User: The target is protein adenylyltransferase.

Target sequence: MKKTVPNSLTKRSLEEMKALLRQRLPELRQMYGITSLEIFGSWVRGEQTKRSDLDILVEFDPARKISLFDLVSLEQDLSSYLAIPIDLVEKSAVKPALRNRIISEAVSL

Starting binder: MTAEEIKREAERWLARIIRLVGADHPKVVELRRDIDRYLKKGGARSADALMMVLNILKMLMRVLYLADLVDSYNQ

Predicted structure:
């Protein structure tokens, strides 16, 4: 069946989100120093609603100093690109126990 | 939202953060300095600039919850 991308009437699958992110990833690596980008949360568990954020787990080159301004900018760039709210989580900022839970369900691009 | 409404919401989020970790927390002190510098450079009165500030405060809250709490990540 055909897929339409525009507007609030379009539903995207997890595989479509991964494909779009994969397409943008080289630019994001260069701009932000991203070393890893994964999806987790309700979208991976198949529990998403129309209003669900796409939860993204990101890791940066340790040599890069990433500010909160950078994180918000990246989140906004991804949200605009995917036309869906993004909930960006930096892997190193998460308490180890919770980080391990997130990693156990996260899917790579 | 108007610039004034965005500013008021940002002040509310900052107050919540301060209640959580204290006004002297290193991340709060650093963030307030960065916000002040940002607003002086970029035009403190624009709704867009204030919205960036609001989003940064929301991001800090998320970082603090994820770093510190098991039960609070559901809130």
């Amino acid at each position: 069946m055909k897929k339409t991308v525009p507007n609030s009437l379009t539903k995207r699958s997890l595989e479509e989100m991964k494909a779009l992110l994969r397409q943008r990833l080289p630019e994001l690596r260069q701009m932000y120093g991203i070393t890893s980008l994964e999806i987790f949360g309700s979208w991976v568990r198949g529990e998403q609603t129309k209003r669900s954020d796409l939860d993204i787990l990101v890791e940066f080159d340790p040599a890069r100093k990433i500010s909160l301004f950078d994180l918000v900018s990246l989140e906004q760039d991804l949200s605009s690109y995917l036309a869906i709210p993004i909930d960006l989580v930096e892997k190193s900022a998460v308490k180890p126990a919770l980080r391990n839970r997130i990693i156990s369900e996260a899917v790579s691009l | 939202m108007t610039a004034e409404e965005i500013k008021r919401e940002a002040e509310r989020w900052l107050a919540r953060i301060i209640r959580l970790v204290g006004a002297d927390h290193p991340k709060v002190v650093e963030l307030r300095r960065d916000i002040d510098r940002y607003l002086k450079k970029g035009g403190a009165r624009s709704a867009d600039a204030l919205m960036m500030v609001l989003n940064i405060l929301k991001m800090l809250m998320r970082v603090l919850y994820l770093a510190d709490l098991v039960d609070s990540y559901n809130q």

All structures and binding outcomes here are computed predictions, not measurements.

In the first trial, is this binder improved by phenylalanine in place of Ile56 and histidine in place of Arg62?

Expert: It appears not; predicted binding worsens greatly. Both positions lie in the binder's third helix, where Ile56 rests against the target's Leu68, Phe69 and Val72. Arg62 forms salt bridges with target Glu75 and Asp87 and a hydrogen bond to the backbone of target Leu88. The variant cannot be placed reliably. Phenylalanine may crowd the site, and histidine is short and mostly uncharged, but their effects are inseparable here. The starting binder remains the incumbent, the best design so far, on which each trial builds.

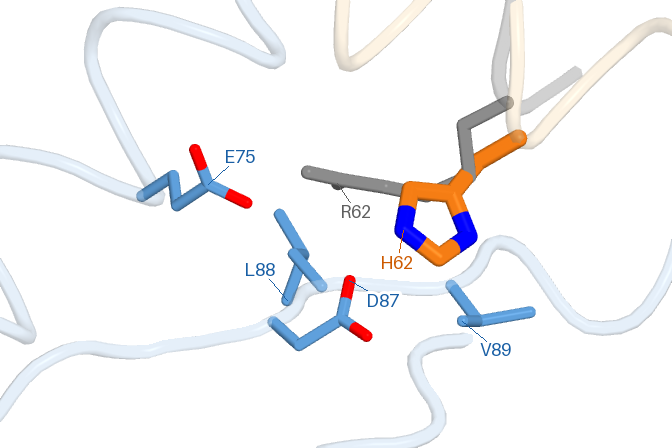
Histidine (orange) in place of binder Arg62 (gray), with target Glu75, Asp87, Leu88 and Val89 (blue). Only one of the repeated predictions is pictured each time, with dashes for its possible hydrogen bonds; the text counts only contacts that most of the models share.

User: How's binding affected by phenylalanine in place of Ile56 with tyrosine in place of Arg62?

Expert: Very negatively, in the prediction. Again no dependable bound arrangement emerges. Tyrosine cannot replace arginine's salt bridges, though the phenylalanine common to both trials could also be responsible.

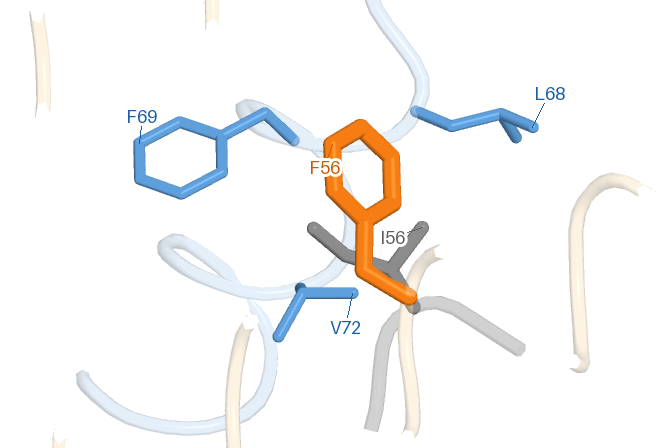
Phenylalanine in place of binder Ile56, with target Leu68, Phe69 and Val72.

User: Do lysine in place of Arg62 and glycine in place of Asp68 give better affinity than the incumbent has?

Expert: Yes, far better predicted affinity, and this becomes the incumbent. Lysine, also positive, keeps the salt bridges and backbone hydrogen bond, without arginine's packing against target Asp87. Binder position 68, in a loop, only grazes target Lys95 before and after. Lysine may fit the acidic site better, or glycine may let the loop bend more easily; neither edit can be credited alone.

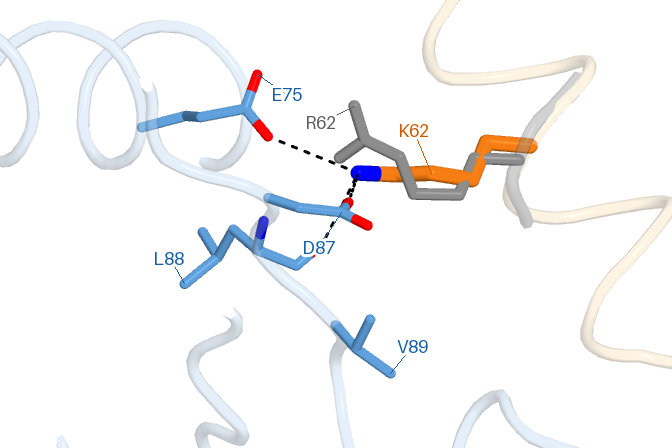
Lysine in place of binder Arg62, with target Glu75, Asp87, Leu88 and Val89.

User: Is the binder improved by tryptophan in place of Leu60?

Expert: It appears not; modelled binding worsens. Either side chain reaches from the third helix to target Leu68. The large ring finds no additional partner and may be awkward to accommodate.

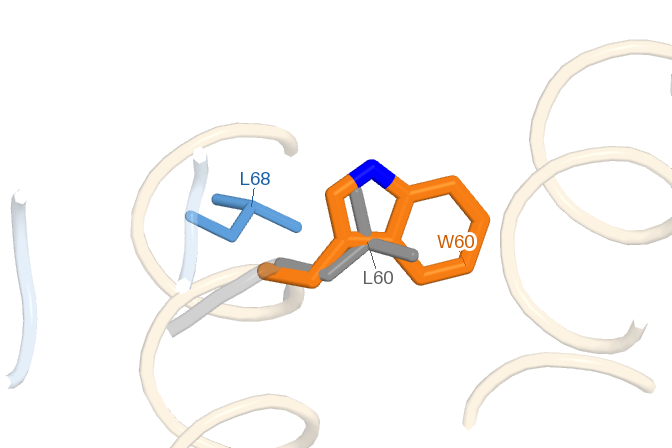
Tryptophan in place of binder Leu60, with target Leu68.

User: How's binding affected by alanine in place of Leu31?

Expert: Positively, as predicted, so the edit joins the incumbent. This second-helix position hardly meets target Leu68 with either residue, and binder Ile56 loses contact with target Val72. The contacts don't explain the gain.

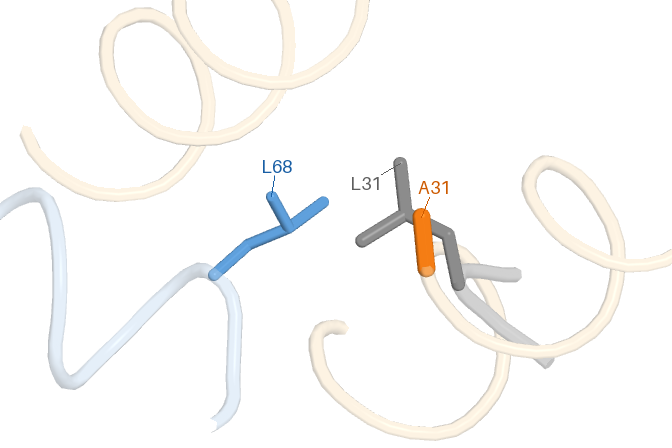
Alanine in place of binder Leu31, with target Leu68.

User: Do lysine in place of Leu60 and tryptophan in place of Ala67 give better affinity than the incumbent has?

Expert: No, far poorer predicted affinity. In the incumbent's third helix, Leu60 leans on target Leu68, while Ala67 brushes target Ala93 and Lys95. The variant's placement is uncertain. A charge against a nonpolar leucine, or a large ring replacing a methyl group, could each be disruptive.

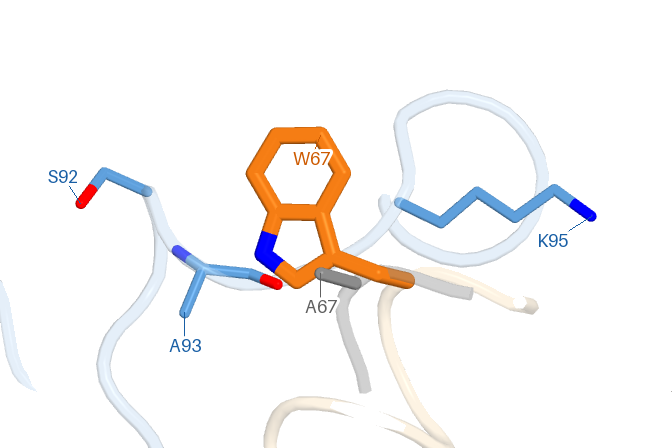
Tryptophan in place of binder Ala67, with target Ser92, Ala93 and Lys95.

User: Is the binder improved by arginine in place of Asp48?

Expert: It appears not; predicted binding hardly changes. Neither residue makes lasting contact with the target from this third-helix position, which probably explains why reversing the charge matters little. Asp48 stays.

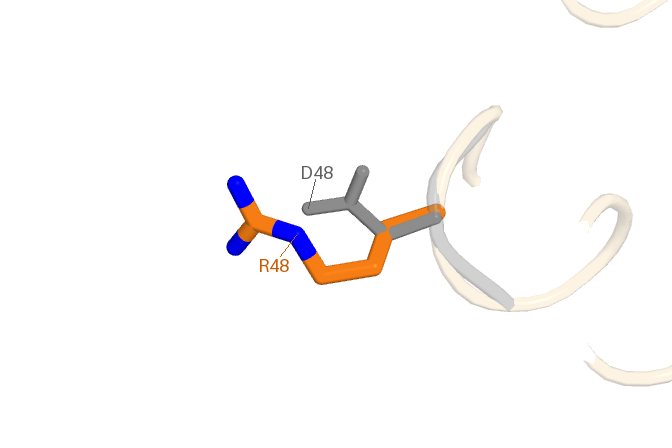
Arginine in place of binder Asp48, with no target residue near enough to show.

User: How's binding affected by histidine in place of Gly42 and valine in place of Ile56?

Expert: Positively, by the prediction, and both edits carry forward. Position 42, in the binder's second helix, has no persistent target contact either way. Valine, branched like isoleucine but smaller, still meets target Leu68 and Phe69, and binder Asp34 and Ile35 now touch that phenylalanine too. The smaller side chain may let the second helix settle closer, though histidine could also contribute.

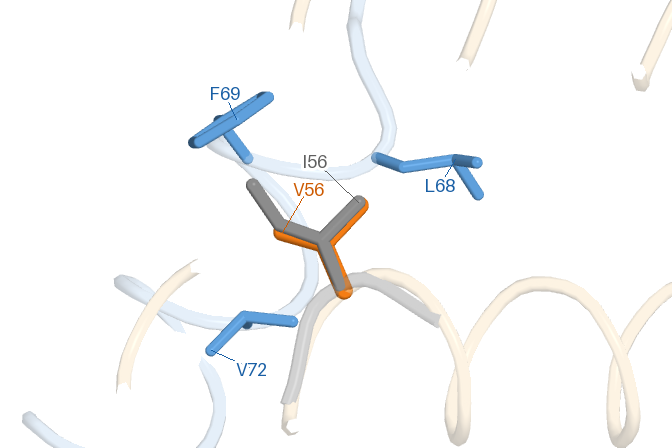
Valine in place of binder Ile56, with target Leu68, Phe69 and Val72.

User: Do tryptophan in place of Met52 and glycine in place of Lys62 give better affinity than the incumbent has?

Expert: No, poorer computed affinity. Tryptophan, in the third helix, retains methionine's contacts with target Phe69 and Val72 and adds Ser73, while binder Met59 reaches target Glu75. Glycine, however, gives up lysine's salt bridges and hydrogen bond. That loss plausibly outweighs the extra packing.

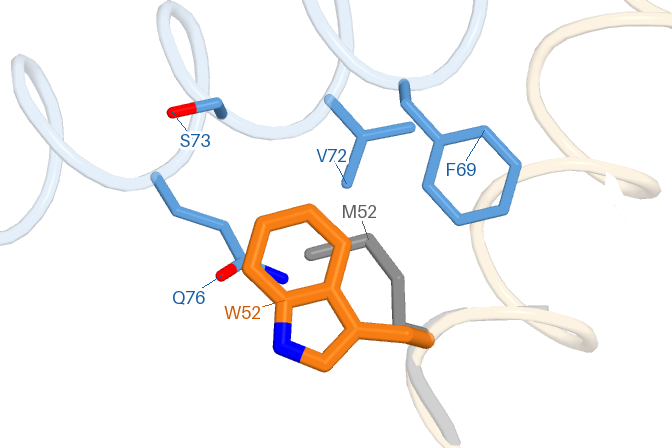
Tryptophan in place of binder Met52, with target Phe69, Val72, Ser73 and Gln76.

User: Is the binder improved by isoleucine in place of Tyr38 and glutamate in place of Gly68?

Expert: It appears not; predicted binding worsens sharply. Isoleucine, like tyrosine, meets target Phe69 from the second helix, and glutamate now lies against target Lys95. But binder Ile35, Met52 and Leu66 lose their respective contacts with target Phe69, Val72 and Val94, suggesting that the pair loosens hydrophobic packing across the interface.

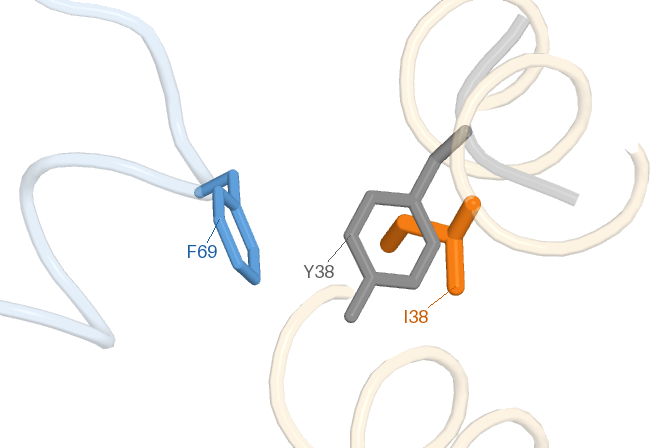
Isoleucine in place of binder Tyr38, with target Phe69.

User: How's binding affected by leucine in place of Asn55?

Expert: It isn't, really, in the prediction. Both residues sit against target Val72 from the third helix, so a more hydrophobic side chain apparently adds little. The incumbent keeps Asn55.

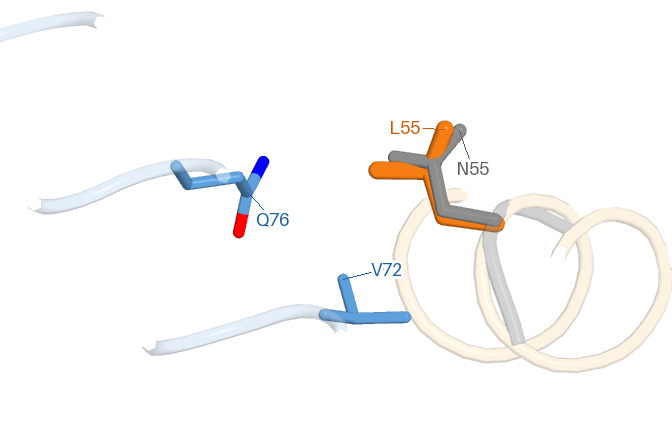
Leucine in place of binder Asn55, with target Val72 and Gln76.

User: Does tryptophan in place of Gly68 give better affinity than the incumbent has?

Expert: No, much poorer predicted affinity. Glycine skims target Lys95, whereas tryptophan holds no consistent target contact. Binder Asp71 gains a salt bridge to that lysine, but the backbone hydrogen bond between binder Leu66 and target Lys95 disappears. Glycine permits backbone angles that other residues disfavor, so it may help the loop support that bond.

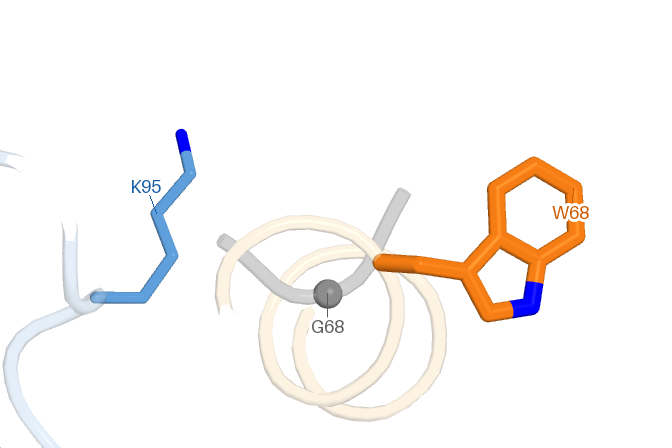
Tryptophan in place of binder Gly68, with target Lys95.

User: Is the binder improved by phenylalanine in place of Leu60 and alanine in place of Gly68?

Expert: It appears not; computed binding worsens. Phenylalanine keeps leucine's contact with target Leu68. Alanine loses glycine's light touch on target Lys95, although binder Val70 gains contact with target Leu98. Either edit could be costly, since enlarging each position alone is also unfavorable.

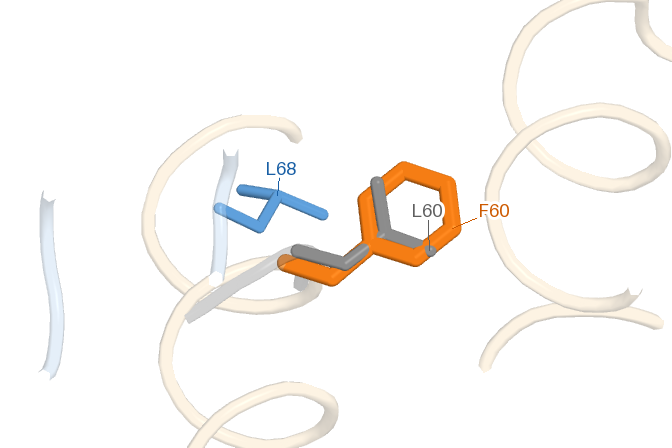
Phenylalanine in place of binder Leu60, with target Leu68.

User: How's binding affected by methionine in place of Asp34?

Expert: Hardly at all, as modelled. Methionine preserves this second-helix position's contact with target Phe69 and extends to Ser67, while binder Met59 picks up target Leu68. The added contacts bring no evident benefit, and the incumbent stands.

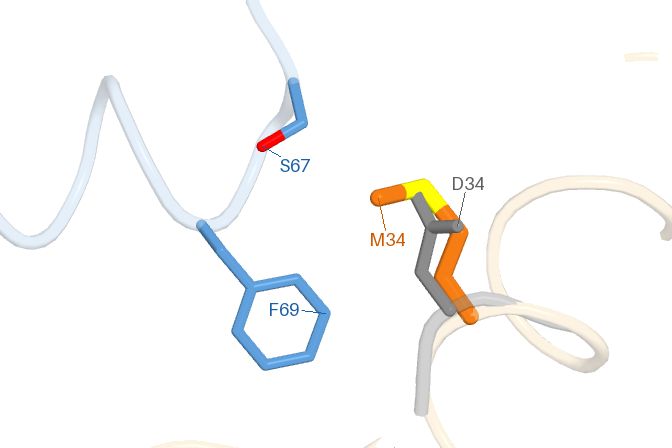
Methionine in place of binder Asp34, with target Ser67 and Phe69.

User: Do glycine in place of Asp34 and alanine in place of Leu60 give better affinity than the incumbent has?

Expert: No, about equal predicted affinity, so neither is kept. Glycine scarcely reaches target Phe69, and binder Ile35 loses its contact with that ring. Alanine still meets target Leu68, now joined by binder Lys27, which may offset the losses. In this pairing, binder position 60 tolerates a smaller side chain.

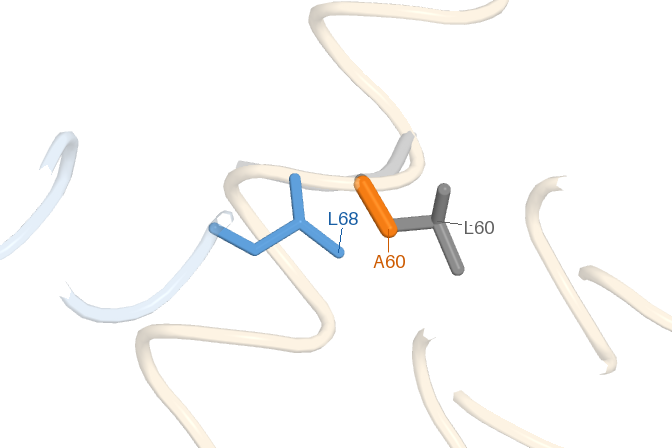
Alanine in place of binder Leu60, with target Leu68.

User: Is the binder improved by serine in place of Asp34 and phenylalanine in place of Ile35?

Expert: It appears not; predicted binding stays about level. Serine makes only glancing contact with target Phe69, where aspartate nestles against it, while the new phenylalanine meets that ring as isoleucine does. These second-helix positions seem permissive, unless the edits cancel out. The incumbent is unchanged.

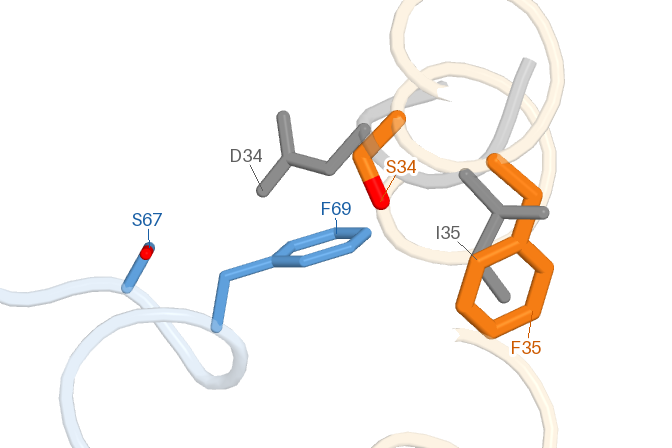
Serine in place of binder Asp34 and phenylalanine in place of binder Ile35, with target Ser67 and Phe69.

User: How's binding affected by tyrosine in place of Leu66?

Expert: It isn't, really, according to the prediction. From the third helix, tyrosine maintains the packing against target Val89 and Val94 and the backbone bond to Lys95, and also reaches target Leu98 and Ile102. Binder Met59 meets target Glu75, and binder Tyr73 hydrogen-bonds to target Asp87. The contacts don't reveal why this yields no gain. Leu66 stays.

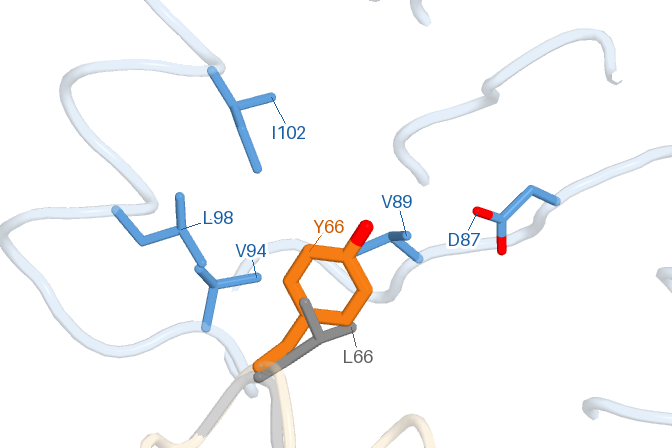
Tyrosine in place of binder Leu66, with target Asp87, Val89, Val94, Leu98 and Ile102.

User: Do phenylalanine in place of Tyr38 and tryptophan in place of Gly68 give better affinity than the incumbent has?

Expert: No, poorer expected affinity. Phenylalanine keeps an aromatic ring against target Phe69, while tryptophan loses glycine's faint contact with target Lys95. Tryptophan is the likelier cause, since it produces an even larger setback alone.

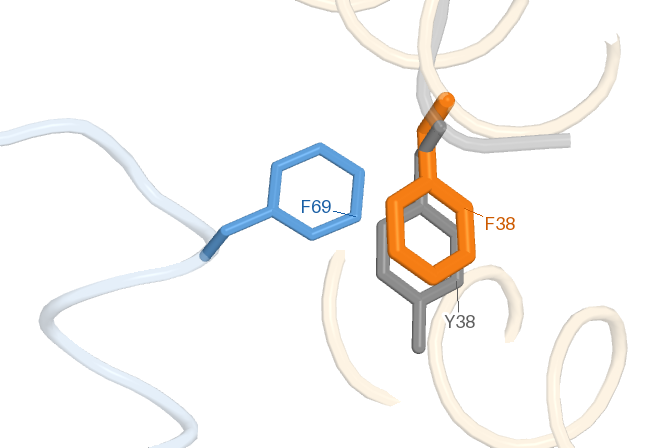
Phenylalanine in place of binder Tyr38, with target Phe69.

User: Is the binder improved by isoleucine in place of Tyr38 and tryptophan in place of Gly68?

Expert: It appears not; predicted binding worsens greatly. Isoleucine still touches target Phe69, and tryptophan again finds no stable target partner. Binder Val70 gains target Lys95 and Leu98, and binder Met59 gains target Glu75. However, binder Asp34 and Ile35 leave target Phe69, and binder Met52 leaves target Val72. Those contacts survive with phenylalanine in the previous trial, suggesting that an aromatic ring at binder position 38 supports the surrounding packing.

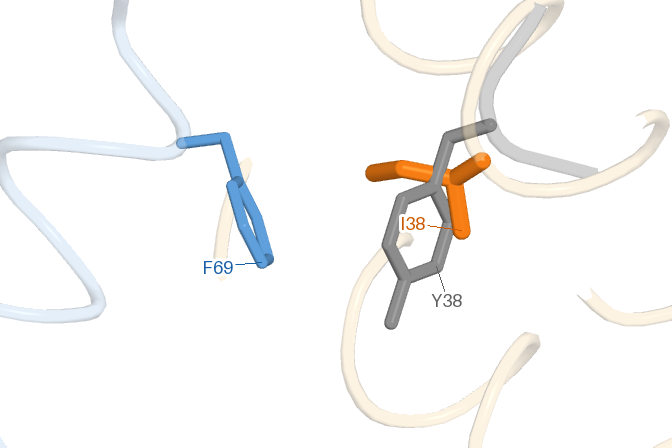
Isoleucine in place of binder Tyr38, with target Phe69.

User: Which design is best overall?

Expert: The incumbent, which is predicted to bind far better than the starting binder. It carries alanine in place of Leu31, histidine in place of Gly42, valine in place of Ile56, lysine in place of Arg62 and glycine in place of Asp68, and its interface is modelled with confidence.

Final binder: MTAEEIKREAERWLARIIRLVGADHPKVVEARRDIDRYLKKHGARSADALMMVLNVLKMLMKVLYLAGLVDSYNQ

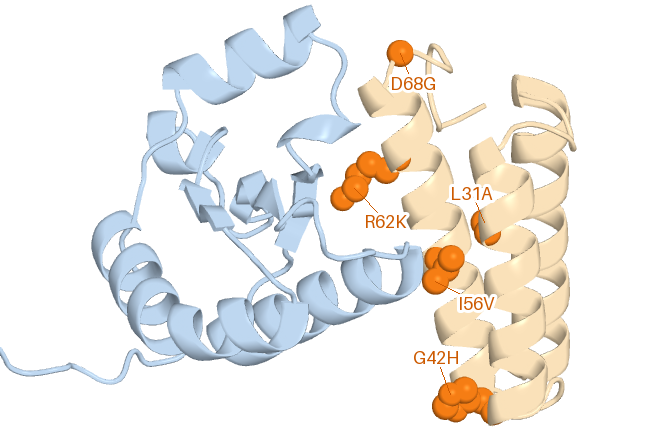
The whole final complex, with the target pale blue, the binder pale orange and side chains that differ from the start as orange spheres.

User: What does this target want from a binder?

Expert: The predictions favor mostly nonpolar cover over the target's helical patch of Leu68, Phe69, Leu71 and Val72. The binder supplies it through Tyr38, Met52, Val56, Met59 and Leu60, with Asp34, Ile35 and Asn55 as more tolerant neighbors. An aromatic ring seems preferable at binder position 38, and modest aliphatic side chains at 56 and 60. Alanine is favored over leucine at 31, for reasons the contacts leave open.

They also favor a positive side chain at binder position 62, lysine in the best design, to engage target Glu75, Asp87 and the Leu88 backbone. At binder position 66, leucine or tyrosine covers target Val89 and Val94 while the backbone bonds to target Lys95, and the best design has glycine nearby at loop position 68.

The predictions argue against bulky rings at binder positions 60 and 68. Less certainly, because the edits come paired, they disfavor losing the charge at 62, isoleucine at 38, phenylalanine at 56, and lysine at 60 with tryptophan at 67. Extra contacts alone are a poor reason to expect tighter binding.